The binder, a nanobody, covers a largely hydrophobic surface on its target, a DUF4139 domain-containing protein from an unclassified Halothiobacillus. The surface consists mostly of β-strands rich in valine and isoleucine, with loops at its edges. Every structure and binding outcome here is a computational prediction, and none comes from an assay.

Target sequence: MSLGFGADRRIQVTVDQKPDQREENGVIGKSTQMVRRTLVEVQSQHKEPVAVTVIMNLPIAEDSEISVESLADTTPPTTKQFDGIDGVWAWSNQIKPGQKITLNFGFRLRWPSDKTLSGL

Starting nanobody: QVQLVESGGGLVQAGGSLRLSCAASGRTDGIDIMGWFRQAPGKEREFVAAIRWIDGSTYYADSVKGRFTISRDNAKNTVYLQMNSLKPEDTAVYYCAAIRRILIGNVYVLIPYWGQGTQVTVSS

This is the structural model for those sequences.
């Protein structure tokens, strides 16, 4: 299999990040939950198969009061440590001519409501 | 889109040297890595060498370590492959490759690009 020169306009990527879903639970020791979901579609118009890697980050909690959990309907990634970095998830696919793939990525954060999270 | 143009291939006697060049043009913003693959007749395409654009880190296949050197000229978006101590086993079509890293929303996408290839023939 051989690829000539590539044209990135023949690789169509659609990213649909759903609105964050936030909830507060509890009366004493309140906690906050946030759910984030992203849907990625990749389609190729190349005449030959093209290897494409999609990368999405899972937050890494360094505070024991913060929990991070991927959602069950997440498309299984090729690796959860792209370039050896924890939380950098990658989906590597060989996309055939005209093929469209769909990737589903979701996670849940939980933290005490009196904490402020940055970088989201 | 990215276009990759190789040059420098040819015929050389065993023990000799060649220098391949690959110039990238077009949408070169976001090139993350450039490198070389080769394919001999009847064999699968195999990795030869690569250089990461941001920090210049280099990677080599075991079969070429110590004999081949990859280098870059960032101002010209060009990579070079210096091939020394060539062996008949190095005979192949050498393909330049680049990976462009694109950000869409919060998602990164890595897209590969390939050149047309340049023939290297090492006579015994």
């Amino acid at each position: 299999m051989s690829l000539g020169f590539g044209a990135d306009r023949r690789i169509q990527v659609t990213v649909d990040q759903k609105p964050d879903q936030r909830e507060e639970n509890g009366v004493i020791g309140k906690s906050t939950q946030m759910v984030r979901r992203t849907l990625v579609e990749v389609q190729s118009q190349h005449k030959e198969p093209v290897a494409v890697t999609v990368i999405m980050n899972l937050p890494i909690a360094e505070d024991s009061e913060i929990s991070v959990e991927s959602l069950a309907d997440t498309t299984p990634p090729t690796t959860k440590q792209f370039d050896g970095i924890d939380g950098v998830w990658a989906w590597s696919n060989q996309i055939k001519p005209g093929q469209k793939i769909t990737l589903n990525f979701g996670f849940r954060l939980r933290w005490p409501s009196d904490k402020t999270l940055s970088g989201l | 889109q990215v276009q990759l143009v190789e040059s420098g291939g040819g015929l050389v006697q065993a023990g000799g040297s060649l220098r391949l060049s690959c110039a990238a043009s077009g949408r070169t913003d976001g090139i993350d890595i450039m490198g070389w693959f080769r394919q001999a007749p009847g064999k699968e395409r195999e990795f030869v060498a690569a250089i990461r654009w941001i920090d210049g880190s280099t990677y080599y296949a075991d079969s070429v370590k110590g004999r081949f050197t990859i280098s870059r000229d960032n101002a010209k978006n060009t990579v070079y492959l210096q091939m020394n101590s060539l062996k008949p086993e190095d005979t192949a079509v050498y393909y330049c490759a680049a990976i462009r890293r694109i950000l869409i929303g919060n998602v990164y996408v890595l897209i590969p690009y390939w050149g047309q290839g340049t023939q290297v023939t090492v006579s015994s």

Residues are numbered sequentially along each chain, not by an antibody scheme. At the start, the binder's CDR3 loop supplies most of the contacts, pairing its backbone with the target strand that carries T53 and I55. Each design edits the template, meaning the best design so far, and is compared with it.

## Design 1

What happens when CDR3 takes two aromatic residues, V107Y and P112F?

Prediction: binding is greatly reduced. In the template, binder V107 nestles among target V15, V40 and M56, while P112 rests on target V50 and A51. The variant has no reliable pose, so its contacts are unknown. The rings may be too bulky, but either edit could be responsible.

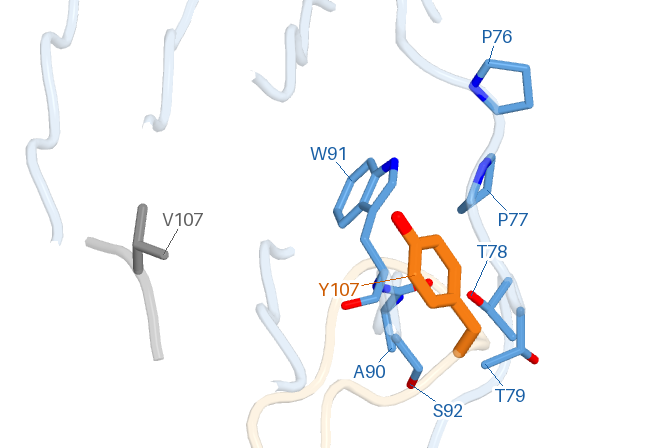
V107Y overlaid on the template's pose near target P76 to T79 and A90 to S92, with the old side chain gray, the new one orange and the target's residues blue. In every panel, a dashed line is a polar contact in that particular model; the text follows the consensus of the predictions, so the two can differ.

## Design 2

How does V109L, in CDR3, affect binding?

Prediction: binding is reduced. Binder V109 lies against target V13, and leucine keeps that contact while also reaching V52. An added contact is therefore no guarantee of a gain. Valine's compact, β-branched shape may suit this strand-like stretch better.

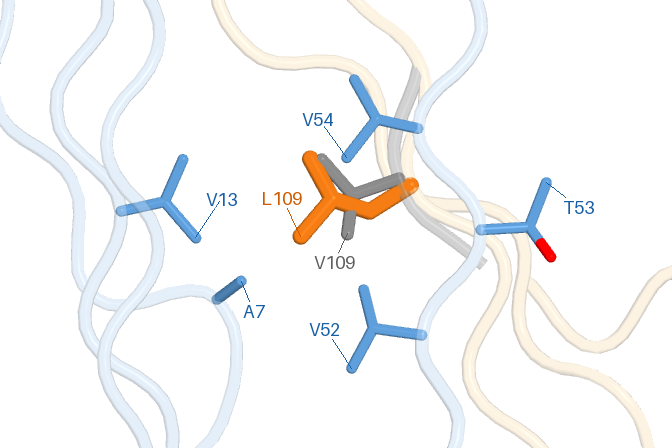
V109L with target A7, V13 and V52 to V54.

## Design 3

What comes of G30L in CDR1 together with R100L in CDR3?

Prediction: binding is improved, and this design becomes the template. Neither position touches the target consistently, before or after, so contacts do not explain the gain. Replacing a flexible glycine or a charged arginine might alter how the loops settle, but neither edit can be credited alone.

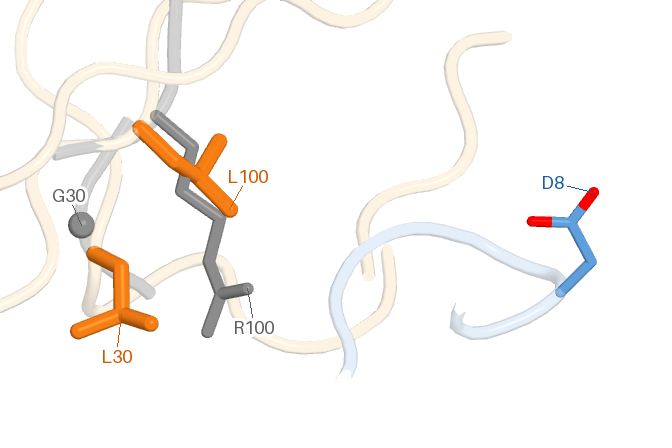
G30L and R100L with target D8.

## Design 4

How does the binder respond to I102L and V107I, both in CDR3?

Prediction: there is a large reduction in binding. Binder I102 has no lasting target contact in the template, whereas V107 sits against target V15, V40 and M56. No dependable pose emerges for the variant. Even isoleucine's extra carbon may crowd that site, although I102L could instead disturb the loop.

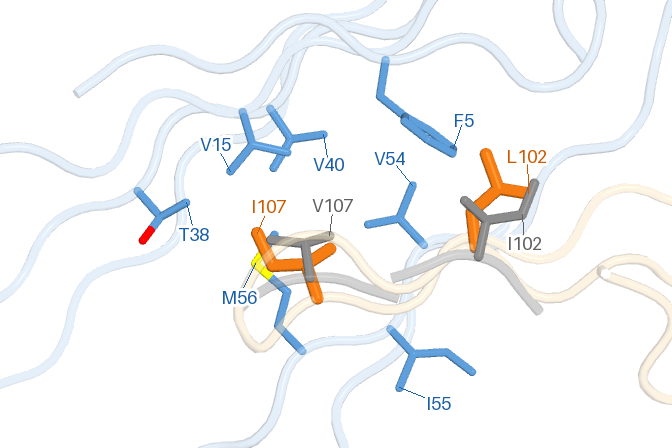
I102L and V107I with target F5, V15, T38, V40 and V54 to M56.

## Design 5

What does trimming a CDR3 side chain with I104V do?

Prediction: binding is essentially unchanged, and the template stays. Valine touches target V13 and V15 just as isoleucine does. The smaller hydrophobic side chain appears sufficient to cover this patch.

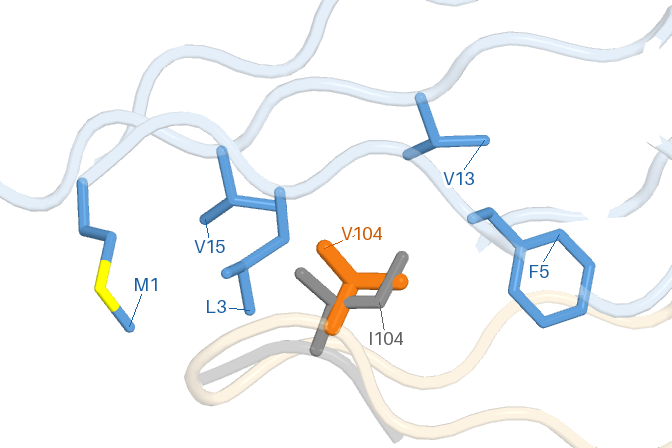
I104V with target M1, L3, F5, V13 and V15.

## Design 6

Does R52K, in CDR2, alter binding?

Prediction: binding is about the same, so arginine is retained. Binder R52 forms a salt bridge with D83 in a target loop, and lysine forms it too. Either positive side chain seems able to partner this carboxylate.

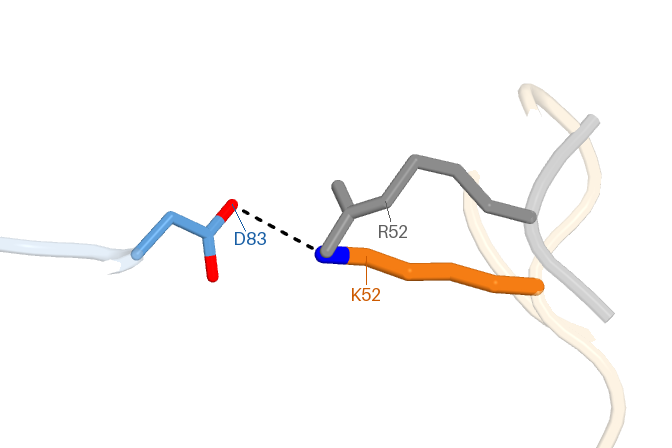
R52K with target D83.

## Design 7

What is the effect of L110A in CDR3?

Prediction: binding is sharply reduced. Binder L110 makes a backbone hydrogen bond with target T53 and presses its side chain against T53, I55 and F82. Alanine keeps the bond but loses the packing. The pose moves, and binder Y113 gains a hydrogen bond to target D8. Backbone pairing apparently cannot make up for the missing hydrophobic bulk.

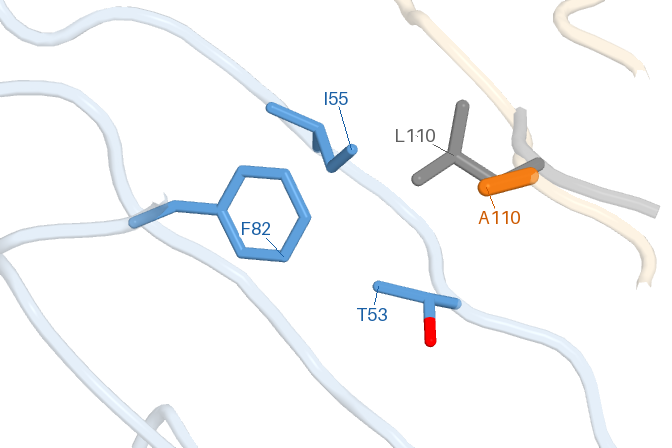
L110A with target T53, I55 and F82.

## Design 8

How does Y113L, at the end of CDR3, fare?

Prediction: binding is unchanged, and tyrosine stays. Although binder Y113 touches target G6 in the starting design, it has no persistent contact in this template, and neither does leucine. The ring seems to contribute little here.

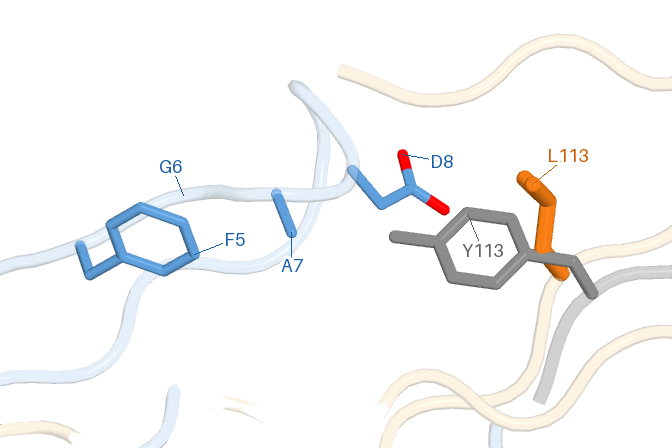
Y113L with target F5, G6, A7 and D8.

## Design 9

What if I104V is combined with another CDR3 edit, I111T?

Prediction: binding is reduced by a wide margin. Binder V104 still meets target V13 and V15, and now F5. Binder I111 leans on target I11, but threonine loses that contact and only grazes V52. Since I104V alone is neutral, I111T is the likely cause, plausibly because it puts a smaller, polar group on a hydrophobic patch.

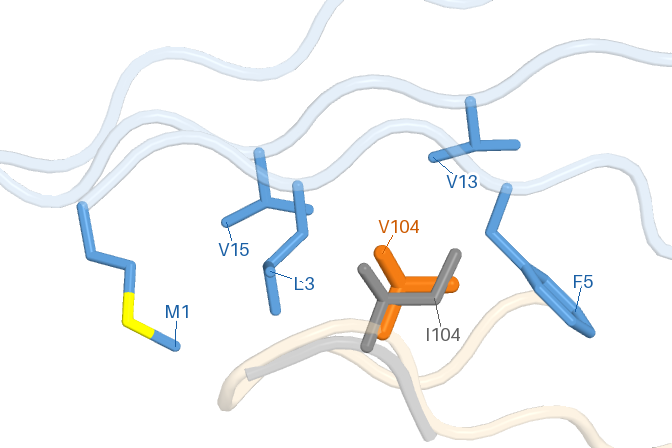
I104V with target M1, L3, F5, V13 and V15.

## Design 10

What follows from exchanging one CDR3 ring for another with Y108H?

Prediction: binding is roughly unchanged, so the template is kept. Binder Y108 both pairs with the backbone of target I55 and packs against that residue. Histidine preserves only the backbone bond, and the pose shifts.

The binder loses R52's salt bridge to D83, N106's hydrogen bond to Q17 and L110's packing on T53. Meanwhile, binder Q1 meets target R10 and binder V109 meets target V54, which may offset those losses.

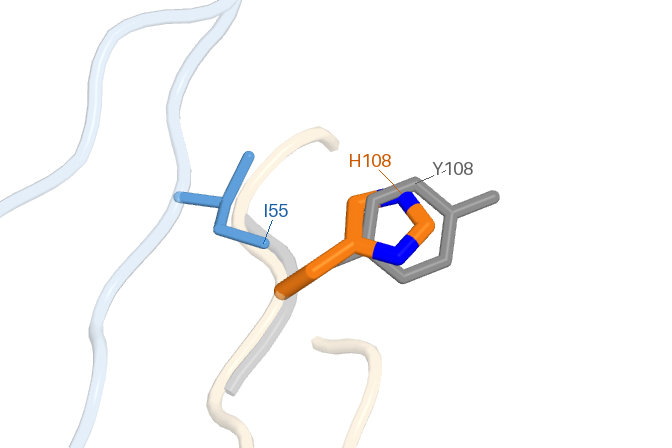
Y108H with target I55.

## Design 11

Where does pairing I102V with V109L in CDR3 lead?

Prediction: binding is strongly reduced. Binder V102 picks up a contact with target F5, and L109 again touches V13 and V52. Binder Q1 also engages target A7 and D8, and Y113 hydrogen-bonds to D8. These additions do not explain the decline. V109L probably contributes, given its result on the earlier template, but the share due to I102V is unknown.

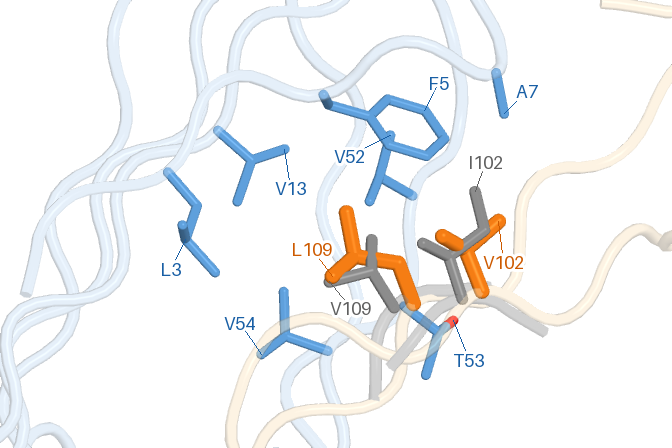
I102V and V109L with target L3, F5, A7, V13 and V52 to V54.

## Design 12

What does D32Y, in CDR1, do to binding?

Prediction: binding is improved, and D32Y joins G30L and R100L in the template. Binder D32 makes no regular target contact, whereas tyrosine hydrogen-bonds to target D83. Binder Y113 also comes to rest against target D8. The gain plausibly comes from replacing a negative charge with a longer, neutral hydrogen-bond donor near an acidic residue.

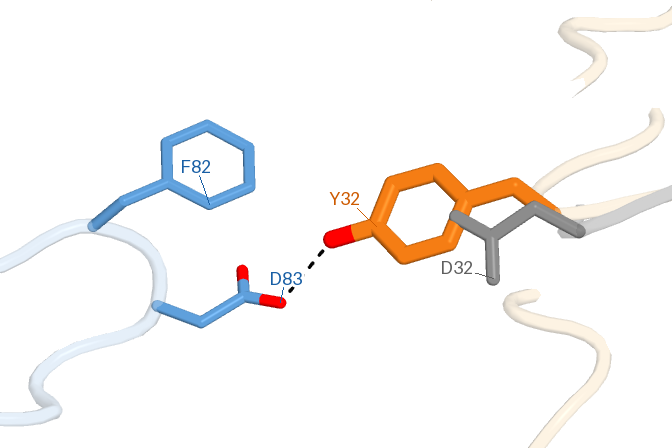
D32Y with target F82 and D83.

## Design 13

How does a positive charge in CDR3, introduced by Y108K, play out?

Prediction: a large reduction in binding results. Lysine keeps the backbone bond to target I55 but gives up tyrosine's packing there. The binder shifts, losing the links from Y32 and R52 to target D83 and L110's contact with T53. Histidine suffers similar losses without a penalty on the previous template, so contacts alone do not explain this. A flexible, charged chain may suit the spot less well than a ring.

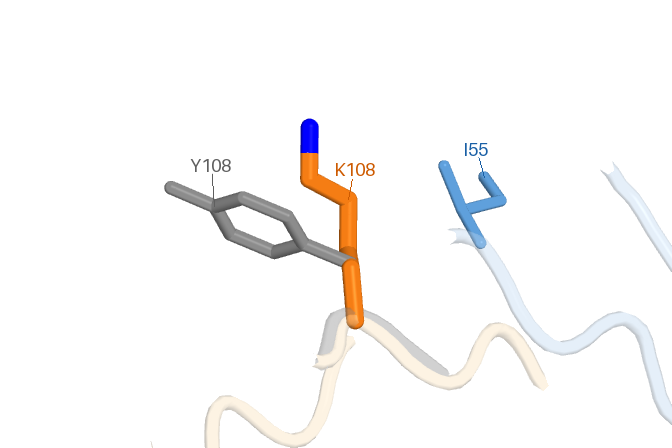
Y108K with target I55.

## Design 14

What happens with the neighboring CDR3 edits V107M and Y108F?

Prediction: binding is heavily reduced. The template's V107 fits against target V15, V40 and M56, and its Y108 lies on I55, but the variant yields no trustworthy pose. Phenylalanine retains the ring, which puts more suspicion on the longer methionine, though the edits are not tested separately.

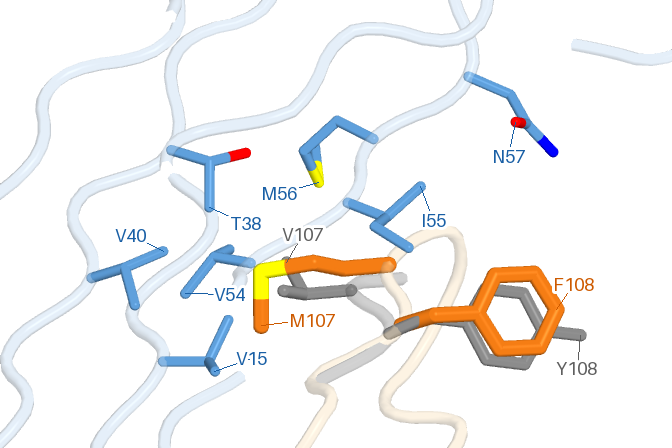
V107M and Y108F with target V15, T38, V40 and V54 to N57.

## Design 15

What is the result of P112E in CDR3?

Prediction: binding is practically unchanged, and the edit is not carried forward. Binder P112 rests on target V50 and A51. Glutamate keeps only A51 but, having the backbone NH that proline lacks, also hydrogen-bonds to its backbone. As the pose moves, binder Y32 and R52 lose target D83, and Y113 leaves D8. The new bond may balance these losses.

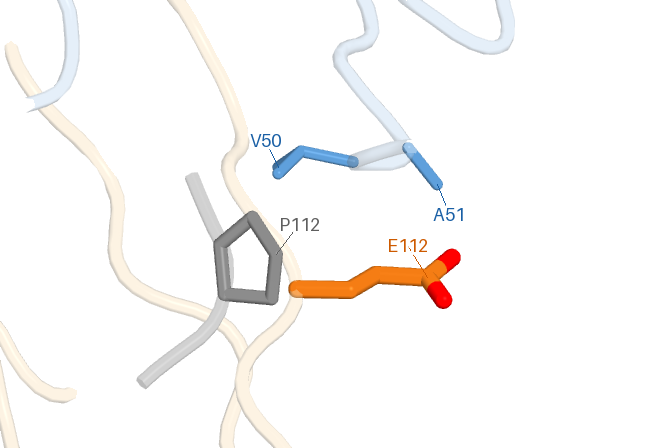
P112E with target V50 and A51.

## What this target wants

The best design overall is design 12, carrying G30L, D32Y and R100L. Its predicted binding is greatly improved over the start, and its interface is modelled with moderate confidence.

Final nanobody: QVQLVESGGGLVQAGGSLRLSCAASGRTDLIYIMGWFRQAPGKEREFVAAIRWIDGSTYYADSVKGRFTISRDNAKNTVYLQMNSLKPEDTAVYYCAAILRILIGNVYVLIPYWGQGTQVTVSS

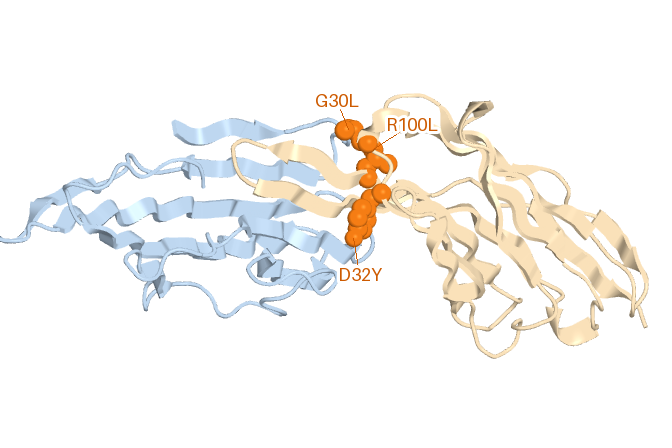
The whole final complex, with the target pale blue, the binder pale orange and the side chains that differ from the start as orange spheres.

The predictions favor a CDR3 that pairs with the target's strand through the backbones of binder Y108 and L110 and covers the surface with well-fitted hydrophobic side chains. They favor leucine's bulk at 110 against target T53, I55 and F82, isoleucine at 111 against I11, and valine at 109 against V13. Valine is also the safest choice at 107, facing target V15, V40 and M56: every design that enlarges it fares much worse, though always with a second edit.

Binder position 104 accepts isoleucine or valine, 108 tyrosine or histidine, and 112 proline or glutamate. Binder N106 hydrogen-bonds to target Q17 and T38 in the final model, but is never varied. Near target D83, the predictions favor tyrosine at binder position 32 and accept arginine or lysine at 52. They also favor the leucine pair at 30 and 100, for reasons the contacts leave open.

The edits they disfavor are alanine at 110, leucine at 109, lysine at 108 and, probably, threonine at 111 and anything larger than valine at 107.